Nanobody designs against a HicB family antitoxin

The target was a bacterial HicB family antitoxin from a type II toxin-antitoxin system.

Target sequence: MNTKYEIVVYWSEGDGCFLAEVPELPKLITDGATRVEALRNAETMIEAYLQTANEAGWSVPEPCGRLAFA

Starting nanobody, numbered sequentially along the chain: QVQLQESGGGSVQAGGSLTLSCAASGYTDSIFEMGWFRQAPGKENEGVAAILVGNGETTYADSVKGRFTISRDNAKDTVYLRMNSLKPEDTAIYYCASLTTDRGLVTVDAYWGQGTQVTVSS

All structures here were modeled, and the effects on binding are computed estimates that have not been tested experimentally.

The first design changed the nanobody's phenylalanine 32 to aspartate, replacing a CDR1 ring that rested against target Tyr49. This was predicted to diminish binding greatly, and the complex could not be modeled reliably. Aspartate probably lacked the nonpolar surface to cover the tyrosine, and its charge would be costly to bury. The starting nanobody remained the parent sequence, the best so far and the basis for the next change.

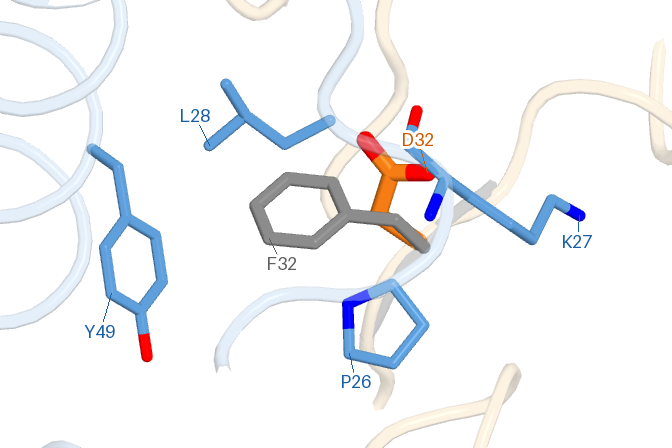
Phenylalanine 32 (gray) to aspartate (orange), overlaid on the parent's pose, with target Pro26, Lys27, Leu28 and Tyr49 in blue. Only one of the repeated predictions is pictured each time, with dashes for its possible hydrogen bonds; the text follows the consensus of the predictions, so the two can differ.

In CDR2, alanine 50 to methionine lengthened a side chain that touched target Trp58. Predicted binding was essentially unchanged, and the parent sequence was kept. Met50 still met Trp58, but the nanobody lost the backbone hydrogen bond between its Trp36 and that residue, along with the hydrogen bond and packing between its Thr59 and target Ser59. Any benefit from the larger side chain may have been offset by these losses.

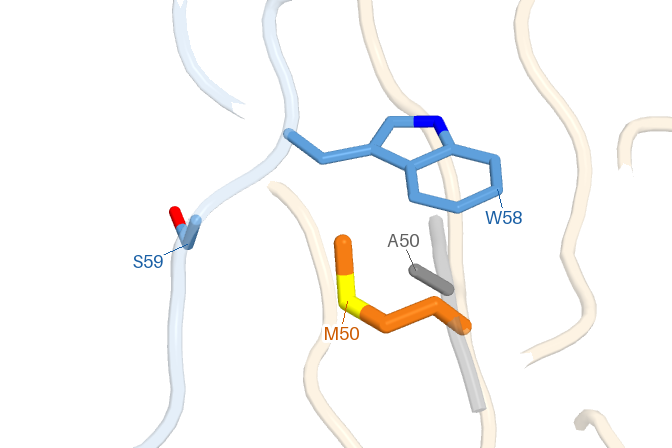
Alanine 50 to methionine, beside target Trp58 and Ser59.

The next design combined glycine 54 to lysine in CDR2 with aspartate 102 to glutamate in CDR3. Gly54 had grazed target Pro26 and Lys27, and Asp102 had grazed target Met45. Together the changes were predicted to diminish binding sharply, leaving no dependable model of the complex, and both were dropped. A lysine might have crowded the loop or repelled target Lys27, but its effect could not be separated from the glutamate's.

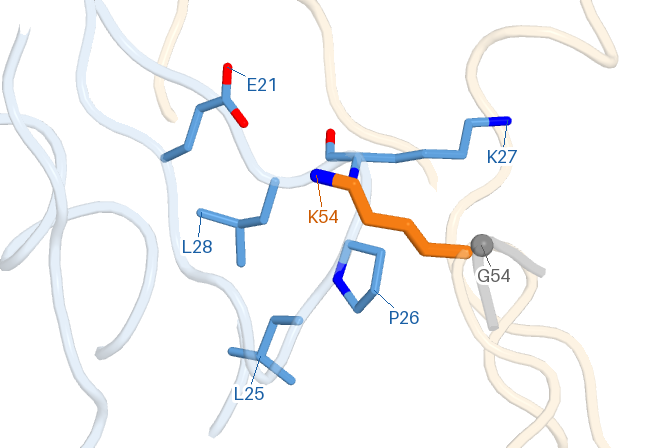
Glycine 54 to lysine, overlaid on the parent's pose near target Leu25, Pro26 and Lys27.

Valine 53 to phenylalanine put a ring in CDR2 where the valine had leaned on target Lys27. It made little difference to predicted binding and was not retained. Phe53 only brushed Lys27, while nanobody Glu57 gained contact with target Pro61. The ring apparently found no additional surface to cover.

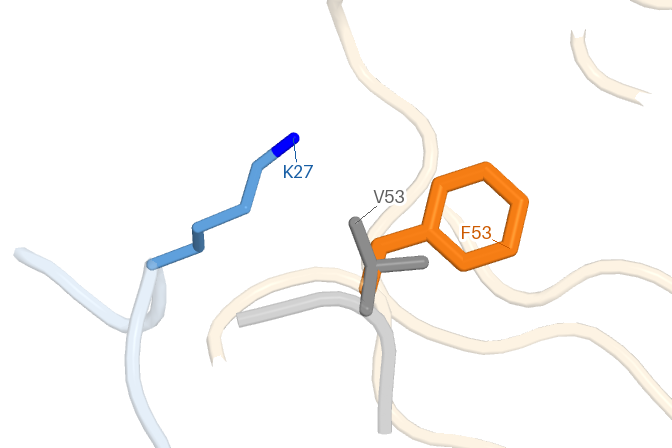
Valine 53 to phenylalanine, next to target Lys27.

Glycine 35 to leucine added a side chain at a CDR1 position that had made only faint contact with target Trp58. A steep drop in binding was predicted, with no trustworthy placement of the nanobody, so the glycine stayed. Its lack of a side chain probably left room that Trp58, or the nanobody's own fold, needed.

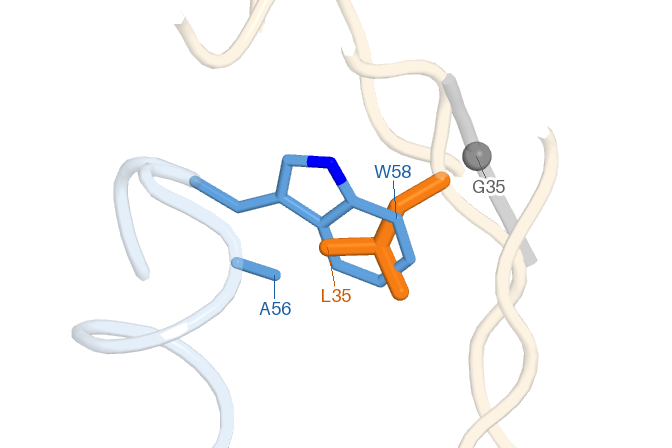
Glycine 35 to leucine, overlaid on the parent's pose near target Ala56 and Trp58.

In CDR3, arginine 103 to leucine replaced a residue that formed salt bridges with target Asp15 and Asp31 and also lay against the latter. The change was predicted to diminish binding and was set aside. The bound arrangement was uncertain, but leucine cannot pair with carboxylates, so the loss of the salt bridges was a likely cause.

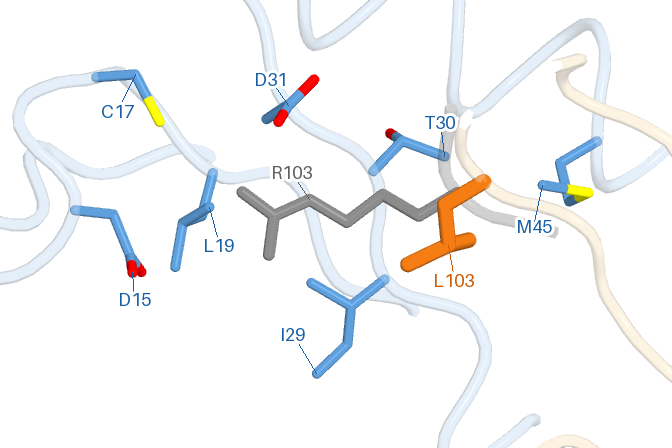
Arginine 103 to leucine, with target Asp15, Ile29, Thr30 and Asp31.

Leucine 99 to isoleucine altered the branching of a CDR3 side chain nestled among target Tyr49, Thr52, Ala53 and Trp58. This was predicted to boost binding greatly, and the design became the parent sequence. Ile99 touched the same residues. Elsewhere, nanobody Glu57 gained contact with target Pro61, and nanobody Arg103 with target Thr30. The nanobody's Thr59 lost its hydrogen bond to the backbone of target Ser59, and its Val108 lost contact with target Met45. These shifts did not readily explain so large a gain. Isoleucine, which branches closer to the backbone, may have fitted the hydrophobic patch better or steadied the loop.

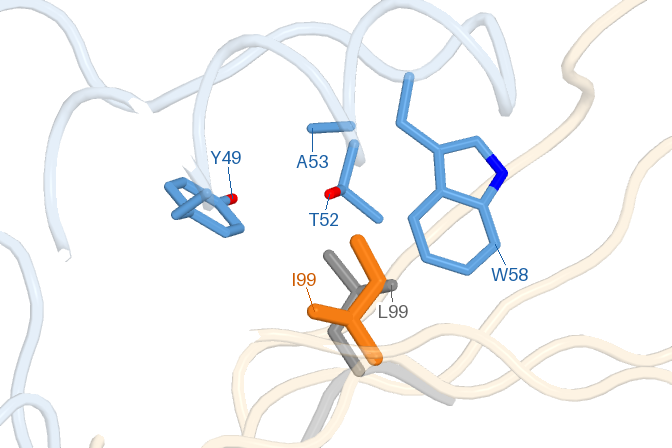
Leucine 99 to isoleucine, among target Tyr49, Thr52, Ala53 and Trp58.

In the new parent sequence, nanobody Phe32 lay against target Leu25, Lys27, Leu28 and Tyr49. Changing phenylalanine 32 to histidine was predicted to diminish binding severely, so the phenylalanine was kept. His32 still reached Leu25 and Tyr49 and formed a hydrogen bond to the backbone of target Pro26, but it lost Lys27 and Leu28. As with aspartate, a smaller, more polar side chain seemed a poor match for this largely nonpolar site, even with a hydrogen bond in return.

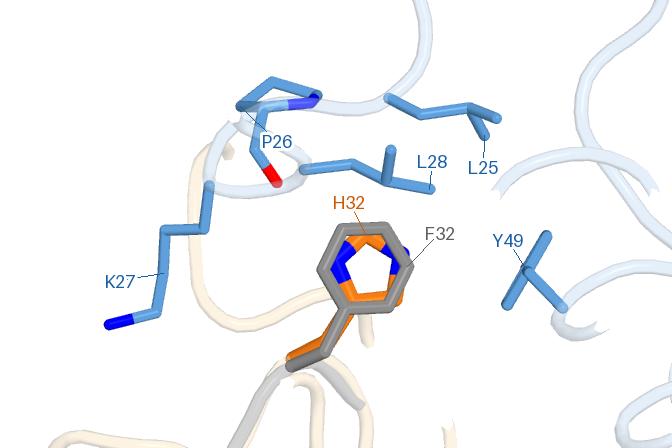
Phenylalanine 32 to histidine, with target Leu25, Pro26, Lys27, Leu28 and Tyr49.

Valine 108 to isoleucine added one carbon to a CDR3 residue that sat against Ala48, Tyr49 and Thr52 on a target helix. The prediction was for diminished binding, and the parent sequence stood. Ile108 kept those contacts and added target Met45, so the contacts alone did not account for the decline. The extra bulk may have strained an already close fit.

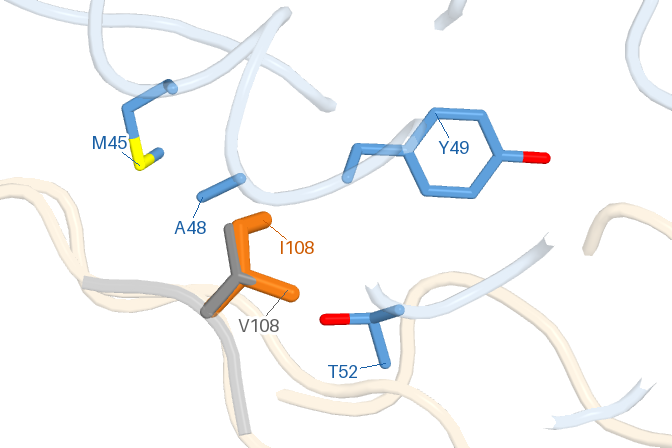
Valine 108 to isoleucine, against target Met45, Ala48, Tyr49 and Thr52.

Another design paired threonine 59 to histidine in CDR2 with valine 108 to histidine. Thr59 had touched target Ser59, and Val108 the same helical patch of Ala48, Tyr49 and Thr52. The pair was predicted to diminish binding greatly and gave no credible bound structure, so neither change was kept. A bulky polar ring at 108 could plausibly have disturbed a site where even isoleucine was disfavored, though His59 may have contributed too.

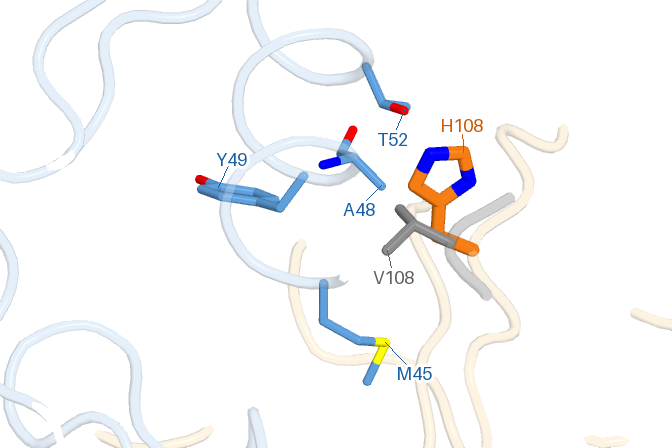
Valine 108 to histidine, overlaid on the parent's pose by target Met45, Ala48, Tyr49 and Thr52.

Glutamate 57 to arginine reversed the charge of a CDR2 residue in contact with target Pro61. Binding was predicted to stay about level, and the change was not adopted. Arg57 maintained that contact, while nanobody Ile31 lost its backbone hydrogen bond to target Lys27 and nanobody Leu52 parted from Pro61. The sign of the charge seemed to matter little, perhaps because either side chain could lay its carbons against the proline.

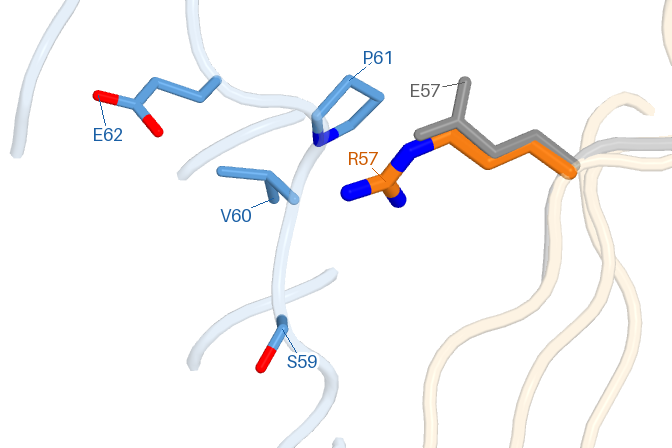
Glutamate 57 to arginine, near target Ser59, Val60, Pro61 and Glu62.

In CDR1, aspartate 29 to glycine removed a side chain from a position that by then only skimmed target Lys27. This was predicted to diminish binding, and the aspartate was retained. Gly29 made no consistent contact with the target. Lys27 also lost its hydrogen bond to the backbone of nanobody Ile31 and its contact with nanobody Val53. Glycine may have loosened the loop, or the negative charge may have helped near the lysine.

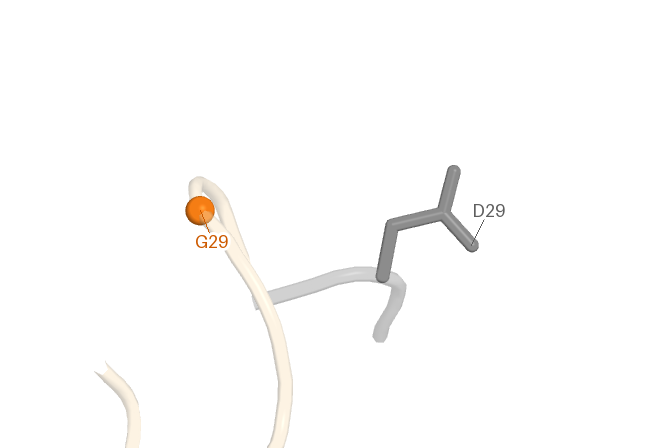
Aspartate 29 to glycine, with the parent overlaid on the new pose and no target residue close enough to draw.

Phenylalanine 32 to tryptophan was then combined with aspartate 102 to tryptophan. Phe32 had occupied the site formed by target Leu25, Lys27, Leu28 and Tyr49, whereas Asp102 had only light contact with target Met45. The result was a large predicted loss of binding with no reliable pose, and both changes were discarded. Tryptophan may have been too big at 32, but a disturbance of CDR3 at 102 was also possible.

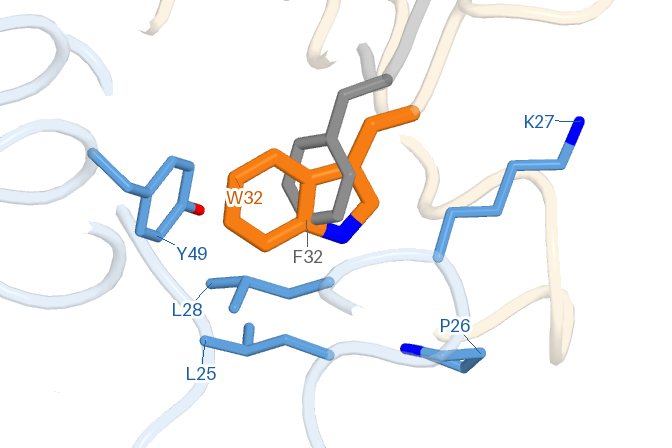
Phenylalanine 32 to tryptophan, with target Leu25, Pro26, Lys27, Leu28 and Tyr49.

Arginine 103 to leucine was tried again, this time in the parent sequence containing Ile99. Here the arginine formed its salt bridges to target Asp15 and Asp31 and stretched along target Ile29, Thr30 and Asp31. The change was predicted to diminish binding greatly and was again left out. Leu103 held only Ile29. Nanobody Val108 regained target Met45, and nanobody Val53 lost target Lys27. Both tests suggested that nonpolar contact could not replace a long, positively charged side chain at this acidic site.

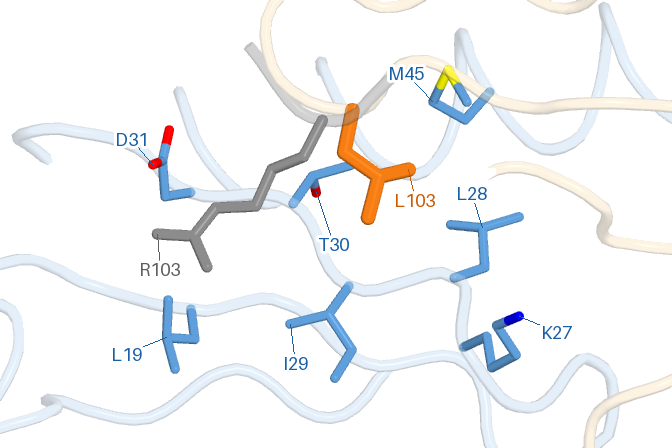
Arginine 103 to leucine, near target Leu19, Ile29, Thr30 and Asp31.

Glutamate 33 to glutamine neutralized a CDR1 residue that hydrogen bonded to target Tyr49 and lay against both Tyr49 and Trp58. The model predicted a boost in binding, and this design became the parent sequence. Gln33 preserved all of those interactions, and nanobody Val108 recovered its contact with target Met45. A neutral amide probably cost less to bury beside the aromatic rings than a carboxylate did, while supplying the same hydrogen bond.

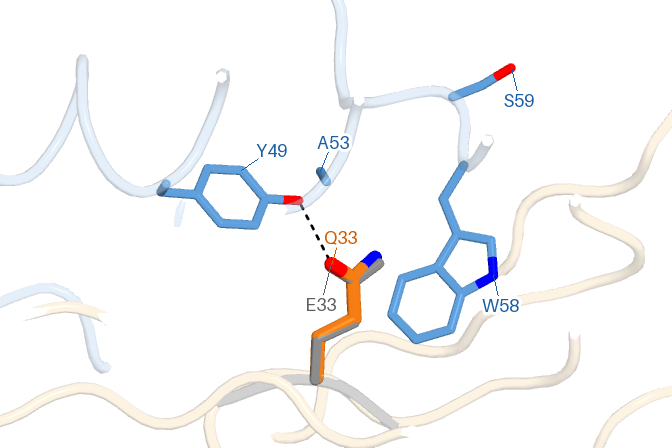
Glutamate 33 to glutamine, with target Tyr49, Ala53, Trp58 and Ser59.

In CDR2, alanine 50 to valine was made together with asparagine 55 to tyrosine. Ala50 had touched target Trp58, and Asn55 target Pro26. Predicted binding fell steeply, the nanobody could not be placed with confidence, and the parent sequence was kept. Methionine had been tolerated at 50, but valine's branch might have crowded Trp58, or the tyrosine might have clashed near Pro26. The design did not distinguish between these possibilities.

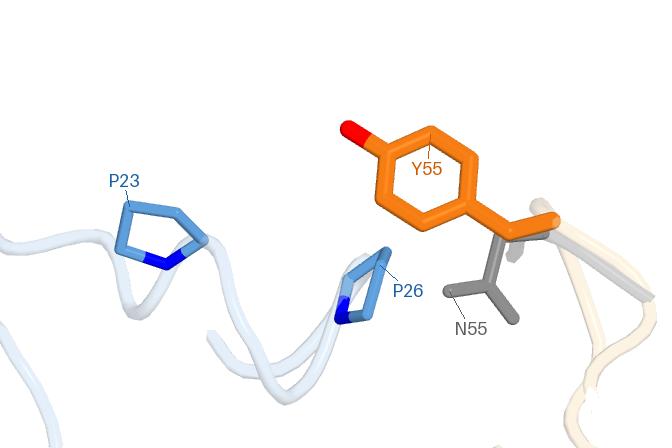
Asparagine 55 to tyrosine, overlaid on the parent's pose near target Pro23 and Pro26.

Glutamate 57 to tryptophan was paired with alanine 110 to leucine in CDR3. Glu57 had rested on target Pro61, and Ala110 had just reached target Thr52. These changes were predicted to boost binding, and both were retained. Trp57 spread across target Ser59, Val60 and Pro61, while Leu110 settled against target Thr52 and Ala56. Each appeared to cover more nonpolar surface, although neither was tested alone and the gain could be assigned only to the pair.

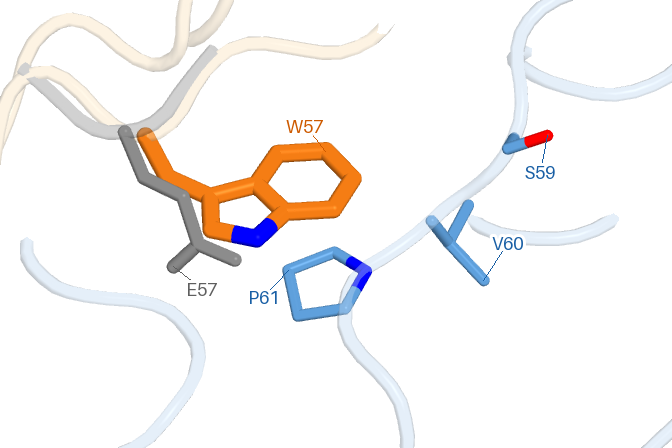
Glutamate 57 to tryptophan, along target Ser59, Val60 and Pro61.

That design was the best overall, with a confidently modeled interface and much stronger predicted binding than the starting nanobody. It carried glutamate 33 to glutamine, glutamate 57 to tryptophan, leucine 99 to isoleucine and alanine 110 to leucine.

Final sequence: QVQLQESGGGSVQAGGSLTLSCAASGYTDSIFQMGWFRQAPGKENEGVAAILVGNGWTTYADSVKGRFTISRDNAKDTVYLRMNSLKPEDTAIYYCASITTDRGLVTVDLYWGQGTQVTVSS

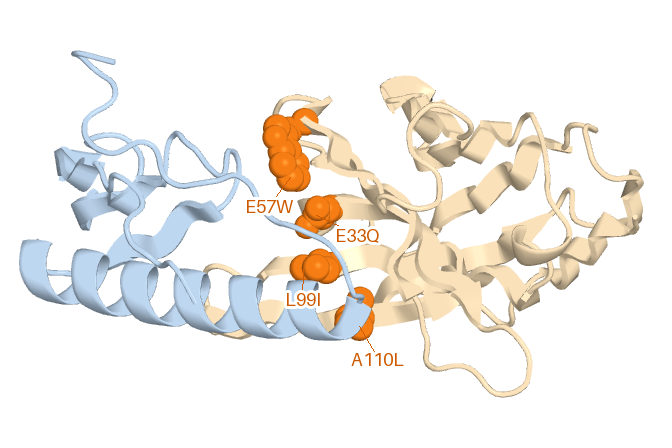
The final complex, with the target in pale blue, the nanobody in pale orange and the side chains that differ from the start as orange spheres.

For this target, the predictions favored a closely fitted, mostly nonpolar surface around its Tyr49 and Trp58. On the nanobody, that meant isoleucine at 99, phenylalanine at 32 reaching toward target Leu25 and Leu28, a neutral hydrogen-bonding glutamine at 33, glycine at 35 and a compact valine at 108. They also favored arginine at 103 to pair with target Asp15 and Asp31, and aspartate over glycine at 29. Larger hydrophobic side chains were favored as a pair at 57 and 110, covering the target's Ser59 to Pro61 loop and its helix at Thr52 and Ala56. The predictions argued against small polar residues at 32, added bulk at 35 or 108, and loss of the positive charge at 103, while larger side chains at 50 or 53 offered no advantage.